# Tuning an antibody Fv against cytochrome c

The target is cytochrome c from an Anaerolineales bacterium.

Target sequence (residues cited without a prefix): MEALVIVDEVVTFDAWAAEQQALAAIQTPEGLGKQLATANGCTGCHSITSSPLPSAPTWFGLFGSQVELADGSVVTADEAFIKESILDPKAKEVKGYSPTIMPPYELSDEEIANITAFIASLK

Starting Fv (heavy chain H: and light chain L:, each numbered sequentially): VH: QVQLQQSGAELVRPGTSVKISCKASGYDFAKHWMGWVKQRPGHGLEWIGDILPGYGVINYNEKFKGKATLTADTSSSTAYMQLSSLTSEDSAVYFCATNVKYNAYWGQGTTLTVSS VL: DIQMTQSSSSFSVSLGDRTTITCKASEDILGFLAWFQQKPGNAPRLLISGAVLLATGVPSRFSGSGSGKDYTLSITSLQTEDVATYYCQQLAEPPFTFGGGTKLEIK

Predicted starting complex, target first:
């Protein structure tokens, strides 16, 4: 067992710098989007890796990709598509997945932009 | 105010089943995952599974498939966990938990004692 | 399944000290990590969500950091009420597994 006990009664510059980097990460659209995804439980259905879950399309590689819908049409997974999927999941059903298992969420335009930035980072 | 109220302690015999309830209030029960967690005395926390009550999605930890069955009744805002074929290994405190906004809310815990 | 390892099951610290608790994931969890505090007889309490976001009502002496597979909970100026067991949980992919816990004790 590797035991790490840091007994330091003085906050070092390195520790302070790490805390500032963590706080700055929250301030970015991607960081805010990650926090929203966590708070809303998105990973309970959506994979964030290349290993898919059967419940919903993976977010990995999703942004900018071509998505086949249940009606046979093909759309680009852009910001408008992601926004519509969040606000009205039943509007465009992705082939092979049921949108009836995804709740509609009431997120602001800024919150949606933040989640979209996070999804776009998953490459 | 978000609250999760669990059913009371259970003392049961091996080989039987028990159903633990978790009544939720103060938020939209149907749209939030309800998770279940096992804690034996002196042991850590084990994630059992979760359910999205209004939408019928359930995830199980493979370790608990066949042991735990998660259900929910949106009309009463109550989640249930049934534990079957009980053994002494199932003696534990069981928690329900949900995330709402940027916080987590836990039930008070239900102590299950499986006694031969 | 993603395994979560906490480096130590327990350790003793002095009041007022800075201390850190580490958590290592078997796979990249992309910051989908929560930290919980649990005192005997109570349910766990959320401290940190998304690896870095302090939960409402949690004292600012708590902070989280890390990325990839390696995450840290930091407690500055340790207080007596901080004596507890601390758990990490990954939220990247079901099953949403917990670390084994780290018990903090006062010297």
């Amino acid at each position: 067992m590797e035991a790490l006990v840091i007994v330091d009664e003085v906050v070092t510059f390195d520790a302070w710098a790490a805390e500032q980097q963590a706080l700055a990460a929250i301030q970015t659209p991607e960081g805010l989007g990650k926090q929203l995804a966590t708070a809303n439980g998105c990973t309970g259905c959506h994979s964030i890796t290349s290993s898919p879950l059967p419940s919903a399309p993976t977010w990995f590689g999703l942004f900018g990709s071509q998505v086949e819908l249940a009606d046979g049409s093909v759309v680009t997974a852009d910001e408008a598509f992601i926004k519509e999927s969040i606000l009205d999941p039943k509007a465009k059903e992705v082939k092979g997945y049921s949108p009836t298992i995804m709740p509609p969420y009431e997120l602001s335009d800024e919150e949606i932009a933040n989640i979209t930035a996070f999804i776009a980072s998953l490459k | 105010q978000v609250q999760l109220q669990q059913s009371g302690a259970e003392l049961v015999r091996p080989g039987t089943s028990v159903k633990i309830s978790c009544k939720a209030s103060g938020y939209d029960f149907a749209k939030h995952w309800m998770g279940w967690v096992k804690q034996r005395p002196g042991h850590g926390l084990e994630w059992i599974g979760d359910i999205l009550p209004g939408y019928g999605v359930i995830n199980y930890n493979e370790k608990f498939k066949g042991k735990a069955t998660l259900t929910a009744d949106t009309s009463s805002s109550t989640a249930y966990m049934q534990l079957s074929s009980l053994t002494s290994e199932d003696s534990a405190v069981y928690f329900c938990a949900t995330n709402v906004k940027y916080n987590a809310y836990w039930g008070q815990g239900t102590t299950l004692t499986v006694s031969s | 399944d993603i395994q979560m390892t906490q480096s130590s099951s327990s350790f003793s610290v002095s009041l007022g000290d800075r201390t850190t608790i580490t958590c290592k994931a078997s796979e990249d969890i992309l910051g989908f990590l929560a930290w919980f505090q649990q005192k005997p007889g109570n349910a766990p309490r959320l401290l940190i969500s998304g690896a870095v976001l302090l939960a409402t009502g949690v004292p600012s002496r708590f902070s989280g950091s890390g990325s990839g597979k390696d995450y840290t909970l930091s407690i500055t100026s340790l207080q007596t009420e901080d004596v507890a067991t601390y758990y990490c949980q990954q939220l990247a992919e079901p099953p949403f597994t917990f670390g084994g816990g780290t018990k903090l004790e006062i010297k």

The structures here are computed, not measured, so every effect on binding is a prediction.

## 1. L:V52→L and L:E93→R

This variant is predicted to be a worse binder than the starting design. In CDR-L2, L:V52 rests against helical A22 and I26, whereas leucine only grazes A22 and A25. In CDR-L3, L:E93 hardly reaches T49, while arginine hydrogen-bonds to S47 and the S51 and P52 backbone. But the pose shifts, costing H:K31 its hydrogen bond to the P104 backbone and L:R18 its salt bridge with E19, which may outweigh the gain.

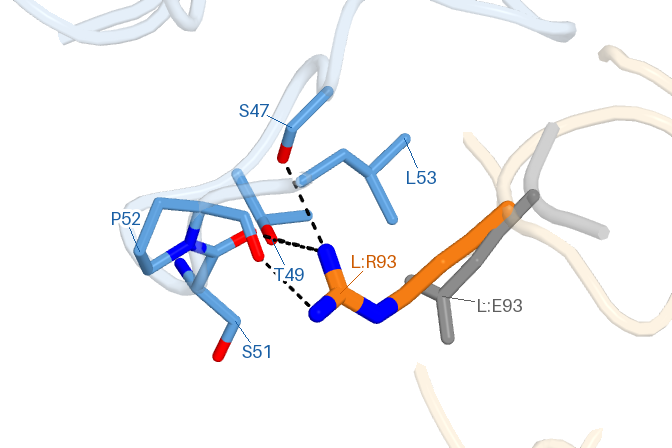
L:E93→R beside S47, T49, S51, P52 and L53, with the old side chain gray, the new one orange and target residues blue. Each close-up shows one of several predicted models, with close polar atoms joined by dashes; the text goes by what most predictions agree on, which may be fewer bonds.

## 2. H:K101→I and L:F32→S

The sequence containing these swaps is expected to bind far more loosely, and the model cannot place it reliably. H:K101 only brushes A39, but L:F32 in CDR-L1 nestles among K34, A37, T38, T43, I48 and F118. A small, polar serine cannot fill that space, making it the likelier culprit.

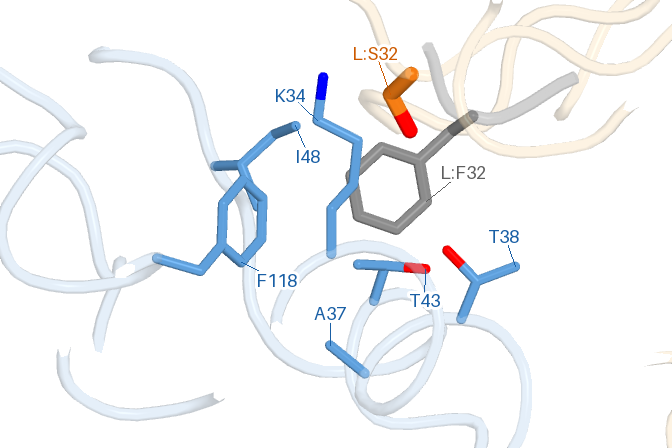
L:F32→S among K34, A37, T38, T43, I48 and F118.

## 3. H:N99→R and L:V52→L

The predicted binding call is a gain, and this becomes the running best. In CDR-H3, H:N99 skims A39, and the longer arginine extends that light touch to T38 and G41. L:L52 keeps I26 but gives up A22, and the L:R18 salt bridge disappears. These contacts do not readily explain the improvement.

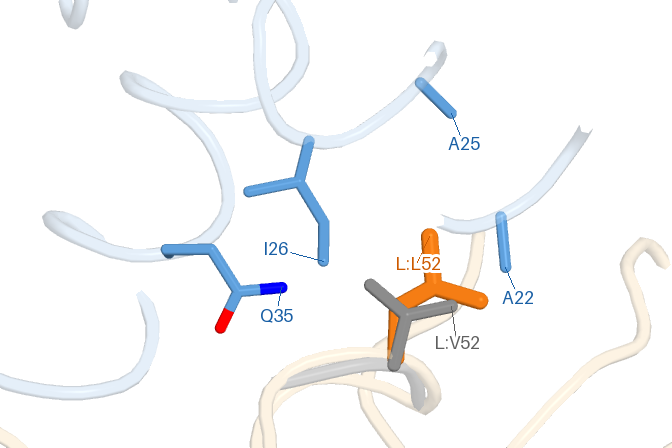
L:V52→L near A22, A25, I26 and Q35.

## 4. H:A30→S and L:E93→R

This variant is modelled as a worse binder than the running best. Neither H:A30 nor its replacement engages the target steadily, and L:R93 merely grazes T43, leaving T49. H:K31 trades its P104 hydrogen bond for a salt bridge with E106, while H:W33 loses its G41 backbone hydrogen bond and its contact with G44. That loosened heavy-chain grip may explain the decline.

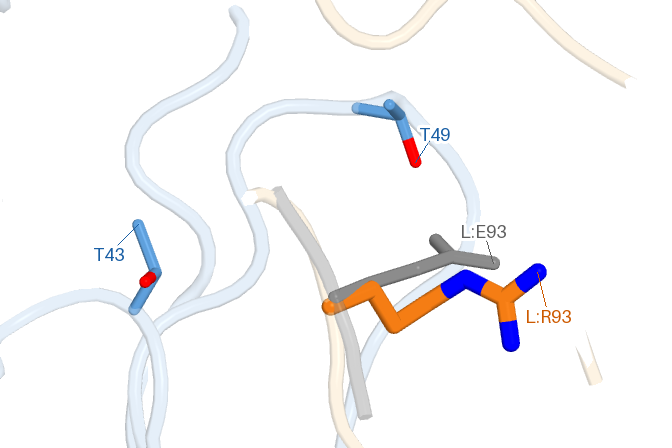
L:E93→R near T43 and T49.

## 5. H:R99→V, L:L30→F, L:L53→T and L:A92→Y

With these swaps, predicted binding is far looser, and no trustworthy pose emerges. In the running best, L:L30 leans on I48 and hydrogen-bonds through its backbone to K34, while L:A92 just reaches T43 and I48. Aromatic rings at both could crowd this patch. However, the variant also shortens H:R99 and replaces L:L53, which lies against Q35, so the blame cannot be assigned.

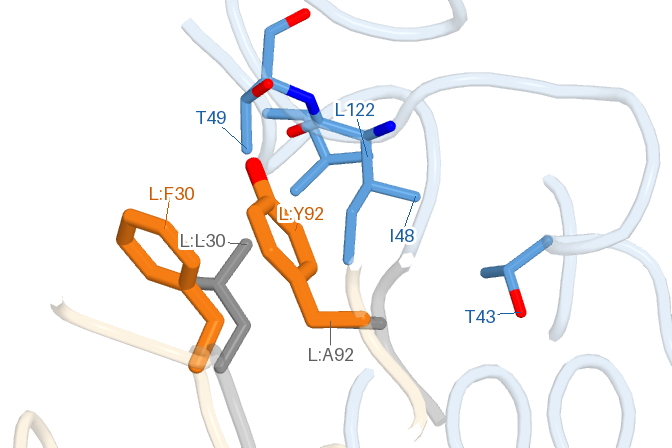
L:L30→F and L:A92→Y laid onto the earlier design's pose, near T43, I48, T49 and L122.

## 6. H:Y102→L and L:E93→R

The computed call for this pair is a loss. H:Y102 in CDR-H3 covers helical Q35 and A39, where leucine finds no lasting contact. L:R93 hydrogen-bonds to S47, S51 and the S51 and P52 backbone, yet H:K31 and H:W33 lose the same contacts as in variant 4. A well-bonded arginine apparently cannot offset those heavy-chain losses.

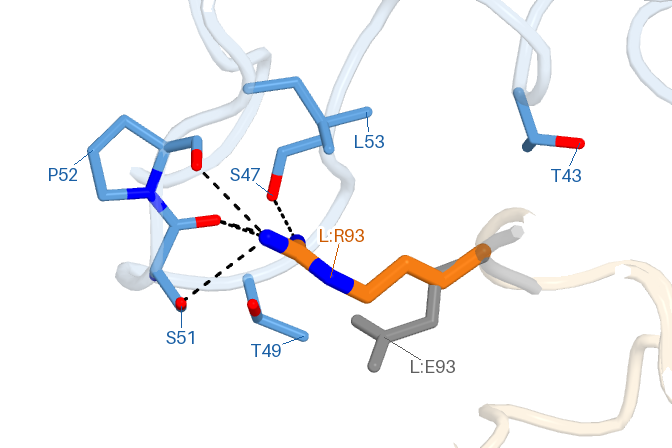
L:E93→R with T43, S47, T49, S51, P52 and L53.

## 7. H:W33→L and L:G50→N

The model makes this variant a worse binder than the running best. H:W33 in CDR-H1 lies across G41, G44 and C45 and hydrogen-bonds to the G41 backbone. Leucine lacks both the broad ring and its NH donor, and only skims the glycines. L:N50 replaces glycine's backbone hydrogen bond to Q35 with a bond to T38, while L:F32 loses T38. Either swap could be responsible.

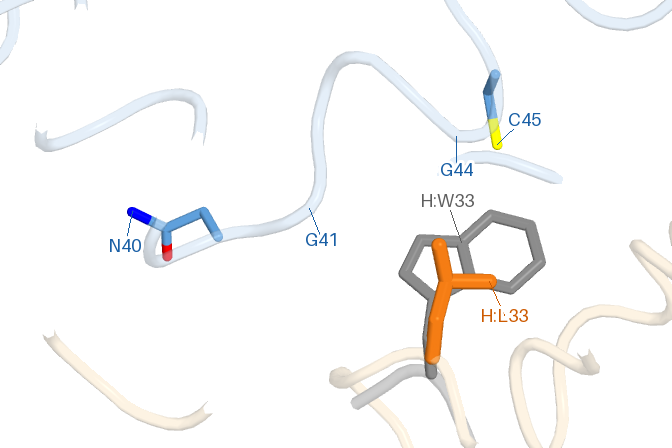
H:W33→L beside N40, G41, G44 and C45.

## 8. H:Y55→N and L:L53→I

This sequence is predicted to bind more loosely. H:Y55 in CDR-H2 spreads over the loop at I101, M102 and P103. Asparagine gains a hydrogen bond to the I101 backbone but touches only that residue. Since L:I53 preserves the Q35 contact, the lost aromatic coverage is the likelier cause.

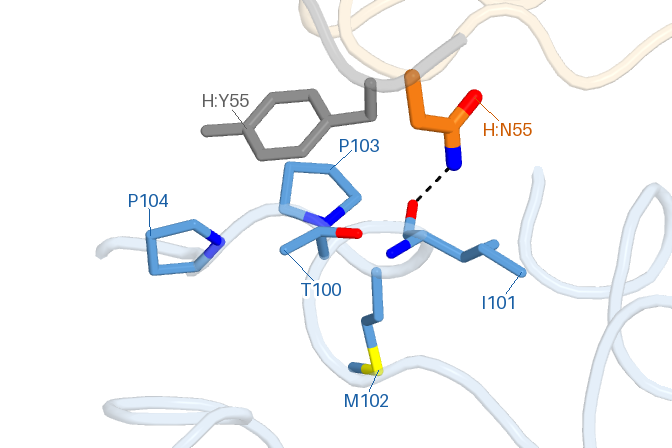
H:Y55→N along T100, I101, M102, P103 and P104.

## 9. H:W33→F, H:N103→D, L:L91→E and L:E93→A

The predicted call here is a loss. H:F33 still covers G44 and C45, but loses G41 and has no side-chain donor for its backbone. L:E91 retains leucine's main-chain hydrogen bond to T43, L:A93 gives up only faint contacts, and H:D103, like the asparagine, makes no stable contact. The missing indole is the clearest suspect, though it is not tested alone.

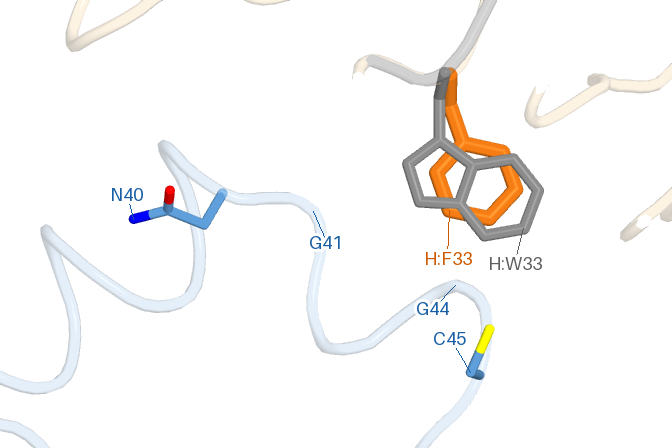
H:W33→F beside N40, G41, G44 and C45.

## 10. H:L52→V and H:N59→T

This variant is predicted to be a far worse binder than the running best, with no dependable placement on the target. In CDR-H2, H:L52 presses against P103 and H:N59 hydrogen-bonds to the G44 backbone. Both replacements are shorter and beta-branched, so they may fall short of those partners.

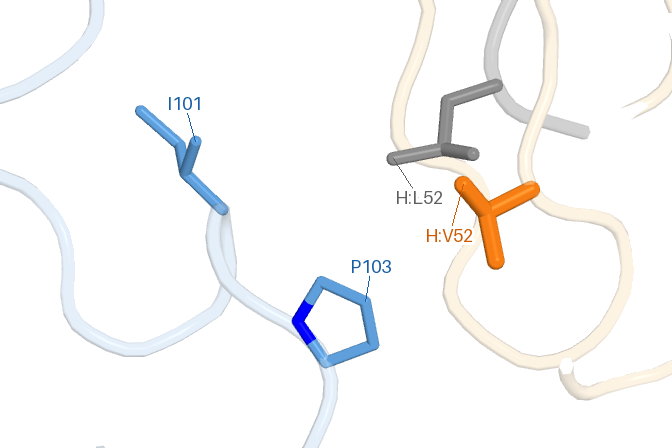
H:L52→V near I101 and P103.

## 11. H:Y102→F and L:L52→V

The sequence containing these swaps is expected to bind about as tightly as the running best, which stays in place. H:F102 keeps Q35 and A39 and adds L36, suggesting that the tyrosine hydroxyl is dispensable. L:V52 regains A22 alongside I26. Unless the effects cancel, both sites tolerate conservative hydrophobic changes.

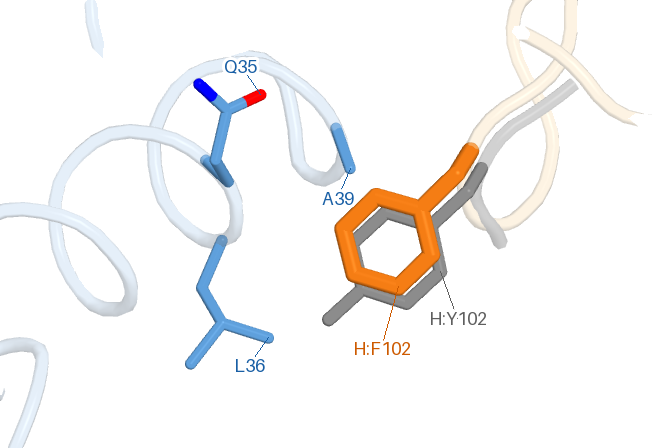
H:Y102→F against Q35, L36 and A39.

## 12. H:Y55→W and H:V57→I

The modelled call for these larger side chains is a loss. H:W55 moves from I101 and M102 toward P104, keeping P103, and H:I57 holds I101 but loses C45. H:K31 and H:W33 again shed the contacts lost in variant 4, despite new light-chain contacts with Q35 and I26. The extra bulk may unseat the heavy chain.

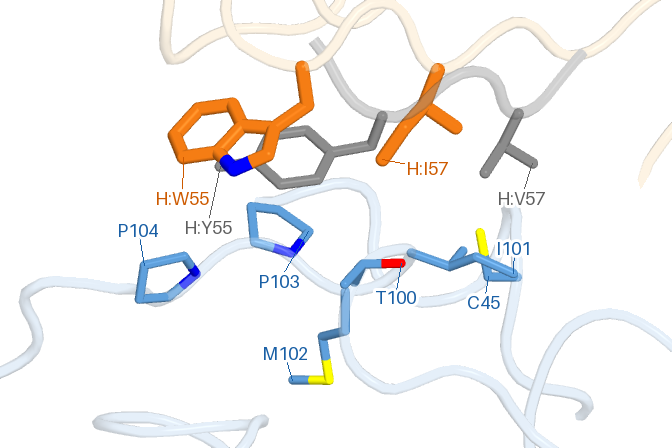
H:Y55→W and H:V57→I near C45, T100, I101, M102, P103 and P104.

## 13. L:L53→R and L:F96→L

This variant comes out as a worse predicted binder than the running best. L:L53 sits against Q35, which the flexible, charged arginine only brushes. L:F96 in CDR-L3 rests on G44, and leucine lets that contact go. Both sites lose packing without evident compensation.

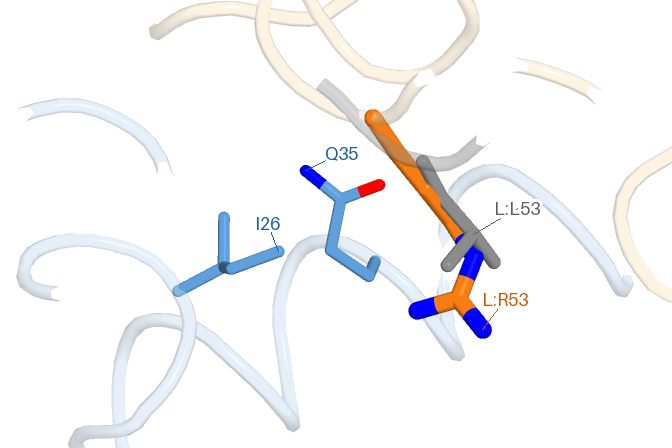
L:L53→R near I26 and Q35.

## 14. H:V100→Y, H:A104→S, L:E93→R and L:F96→R

This sequence is predicted to bind more tightly and becomes the running best. L:R93 hydrogen-bonds to S47, S51 and the S51 and P52 backbone, and both it and L:P94 meet L53. This time H:K31 and H:W33 keep their hydrogen bonds, which may let the arginine's contacts pay off. L:R96 gives up G44 and only grazes G41, so that aromatic contact is not indispensable. Neither heavy-chain position contacts the target steadily before or after, though indirect effects are possible.

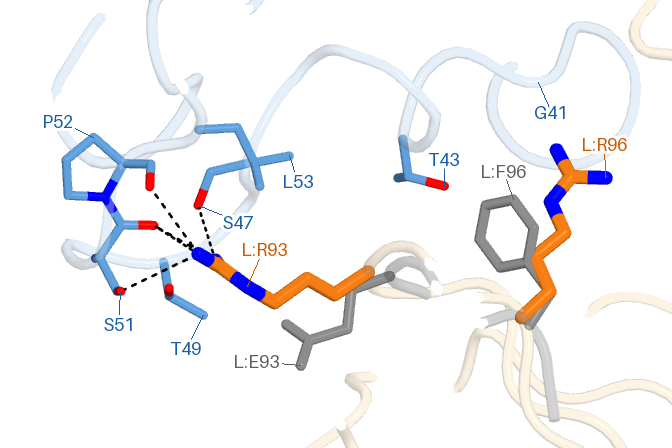
L:E93→R and L:F96→R with G41, T43, S47, T49, S51, P52 and L53.

## 15. H:Y102→L and L:L91→E

The predicted call is a gain, and both swaps are carried forward. Unlike in variant 6, H:L102 settles against Q35 and A39, and adds T38. L:E91 keeps the backbone hydrogen bond to T43. Meanwhile L:F32 loses T38, and L:G50 and L:L53 lose Q35, so contacts alone do not explain the gain. Both swaps appeared earlier in losing variants, suggesting that context matters.

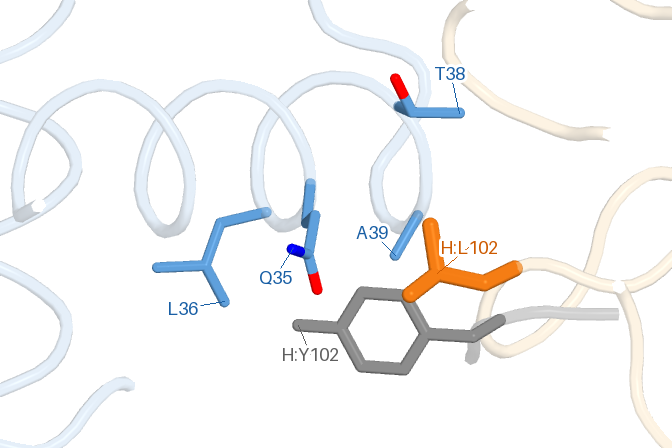
H:Y102→L against Q35, L36, T38 and A39.

## The resulting design

Variant 15 is the overall best, predicted to bind far better than the start, with a confidently modelled interface. It carries H:N99→R, H:V100→Y, H:Y102→L, H:A104→S, L:V52→L, L:L91→E, L:E93→R and L:F96→R.

Final sequence: VH: QVQLQQSGAELVRPGTSVKISCKASGYDFAKHWMGWVKQRPGHGLEWIGDILPGYGVINYNEKFKGKATLTADTSSSTAYMQLSSLTSEDSAVYFCATRYKLNSYWGQGTTLTVSS VL: DIQMTQSSSSFSVSLGDRTTITCKASEDILGFLAWFQQKPGNAPRLLISGALLLATGVPSRFSGSGSGKDYTLSITSLQTEDVATYYCQQEARPPRTFGGGTKLEIK

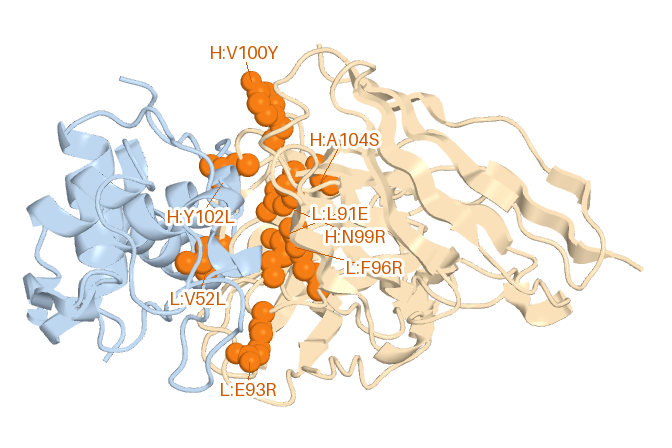
The whole final complex, with the target pale blue, the binder pale orange and side chains that differ from the start as orange spheres.

## What this target wants

The predictions favor keeping aromatic anchors: L:F32 between the K34 helix and I48, H:W33 over G41, G44 and C45, and H:Y55 along I101 to P104. Around them, they favor H:L52 on P103, H:V57 on C45 and I101, L:L30 on I48, and hydrogen bonds to the target backbone from H:K31, H:W33 and H:N59.

The helical surface appears to suit hydrophobic side chains, with valine or leucine at L:52, and an aromatic or, in the final context, leucine at H:102. The S47 to L53 loop accepts arginine at L:93, but the modelled gain comes only alongside other swaps, with the heavy chain's hydrogen bonds intact.

Since no swap is tested alone, these preferences remain inferences. The predictions argue against shrinking the anchors, shortening H:L52 and H:N59 together, enlarging H:Y55 and H:V57 together, or gaining new contacts at the cost of the bonds to the G41 and P104 backbone.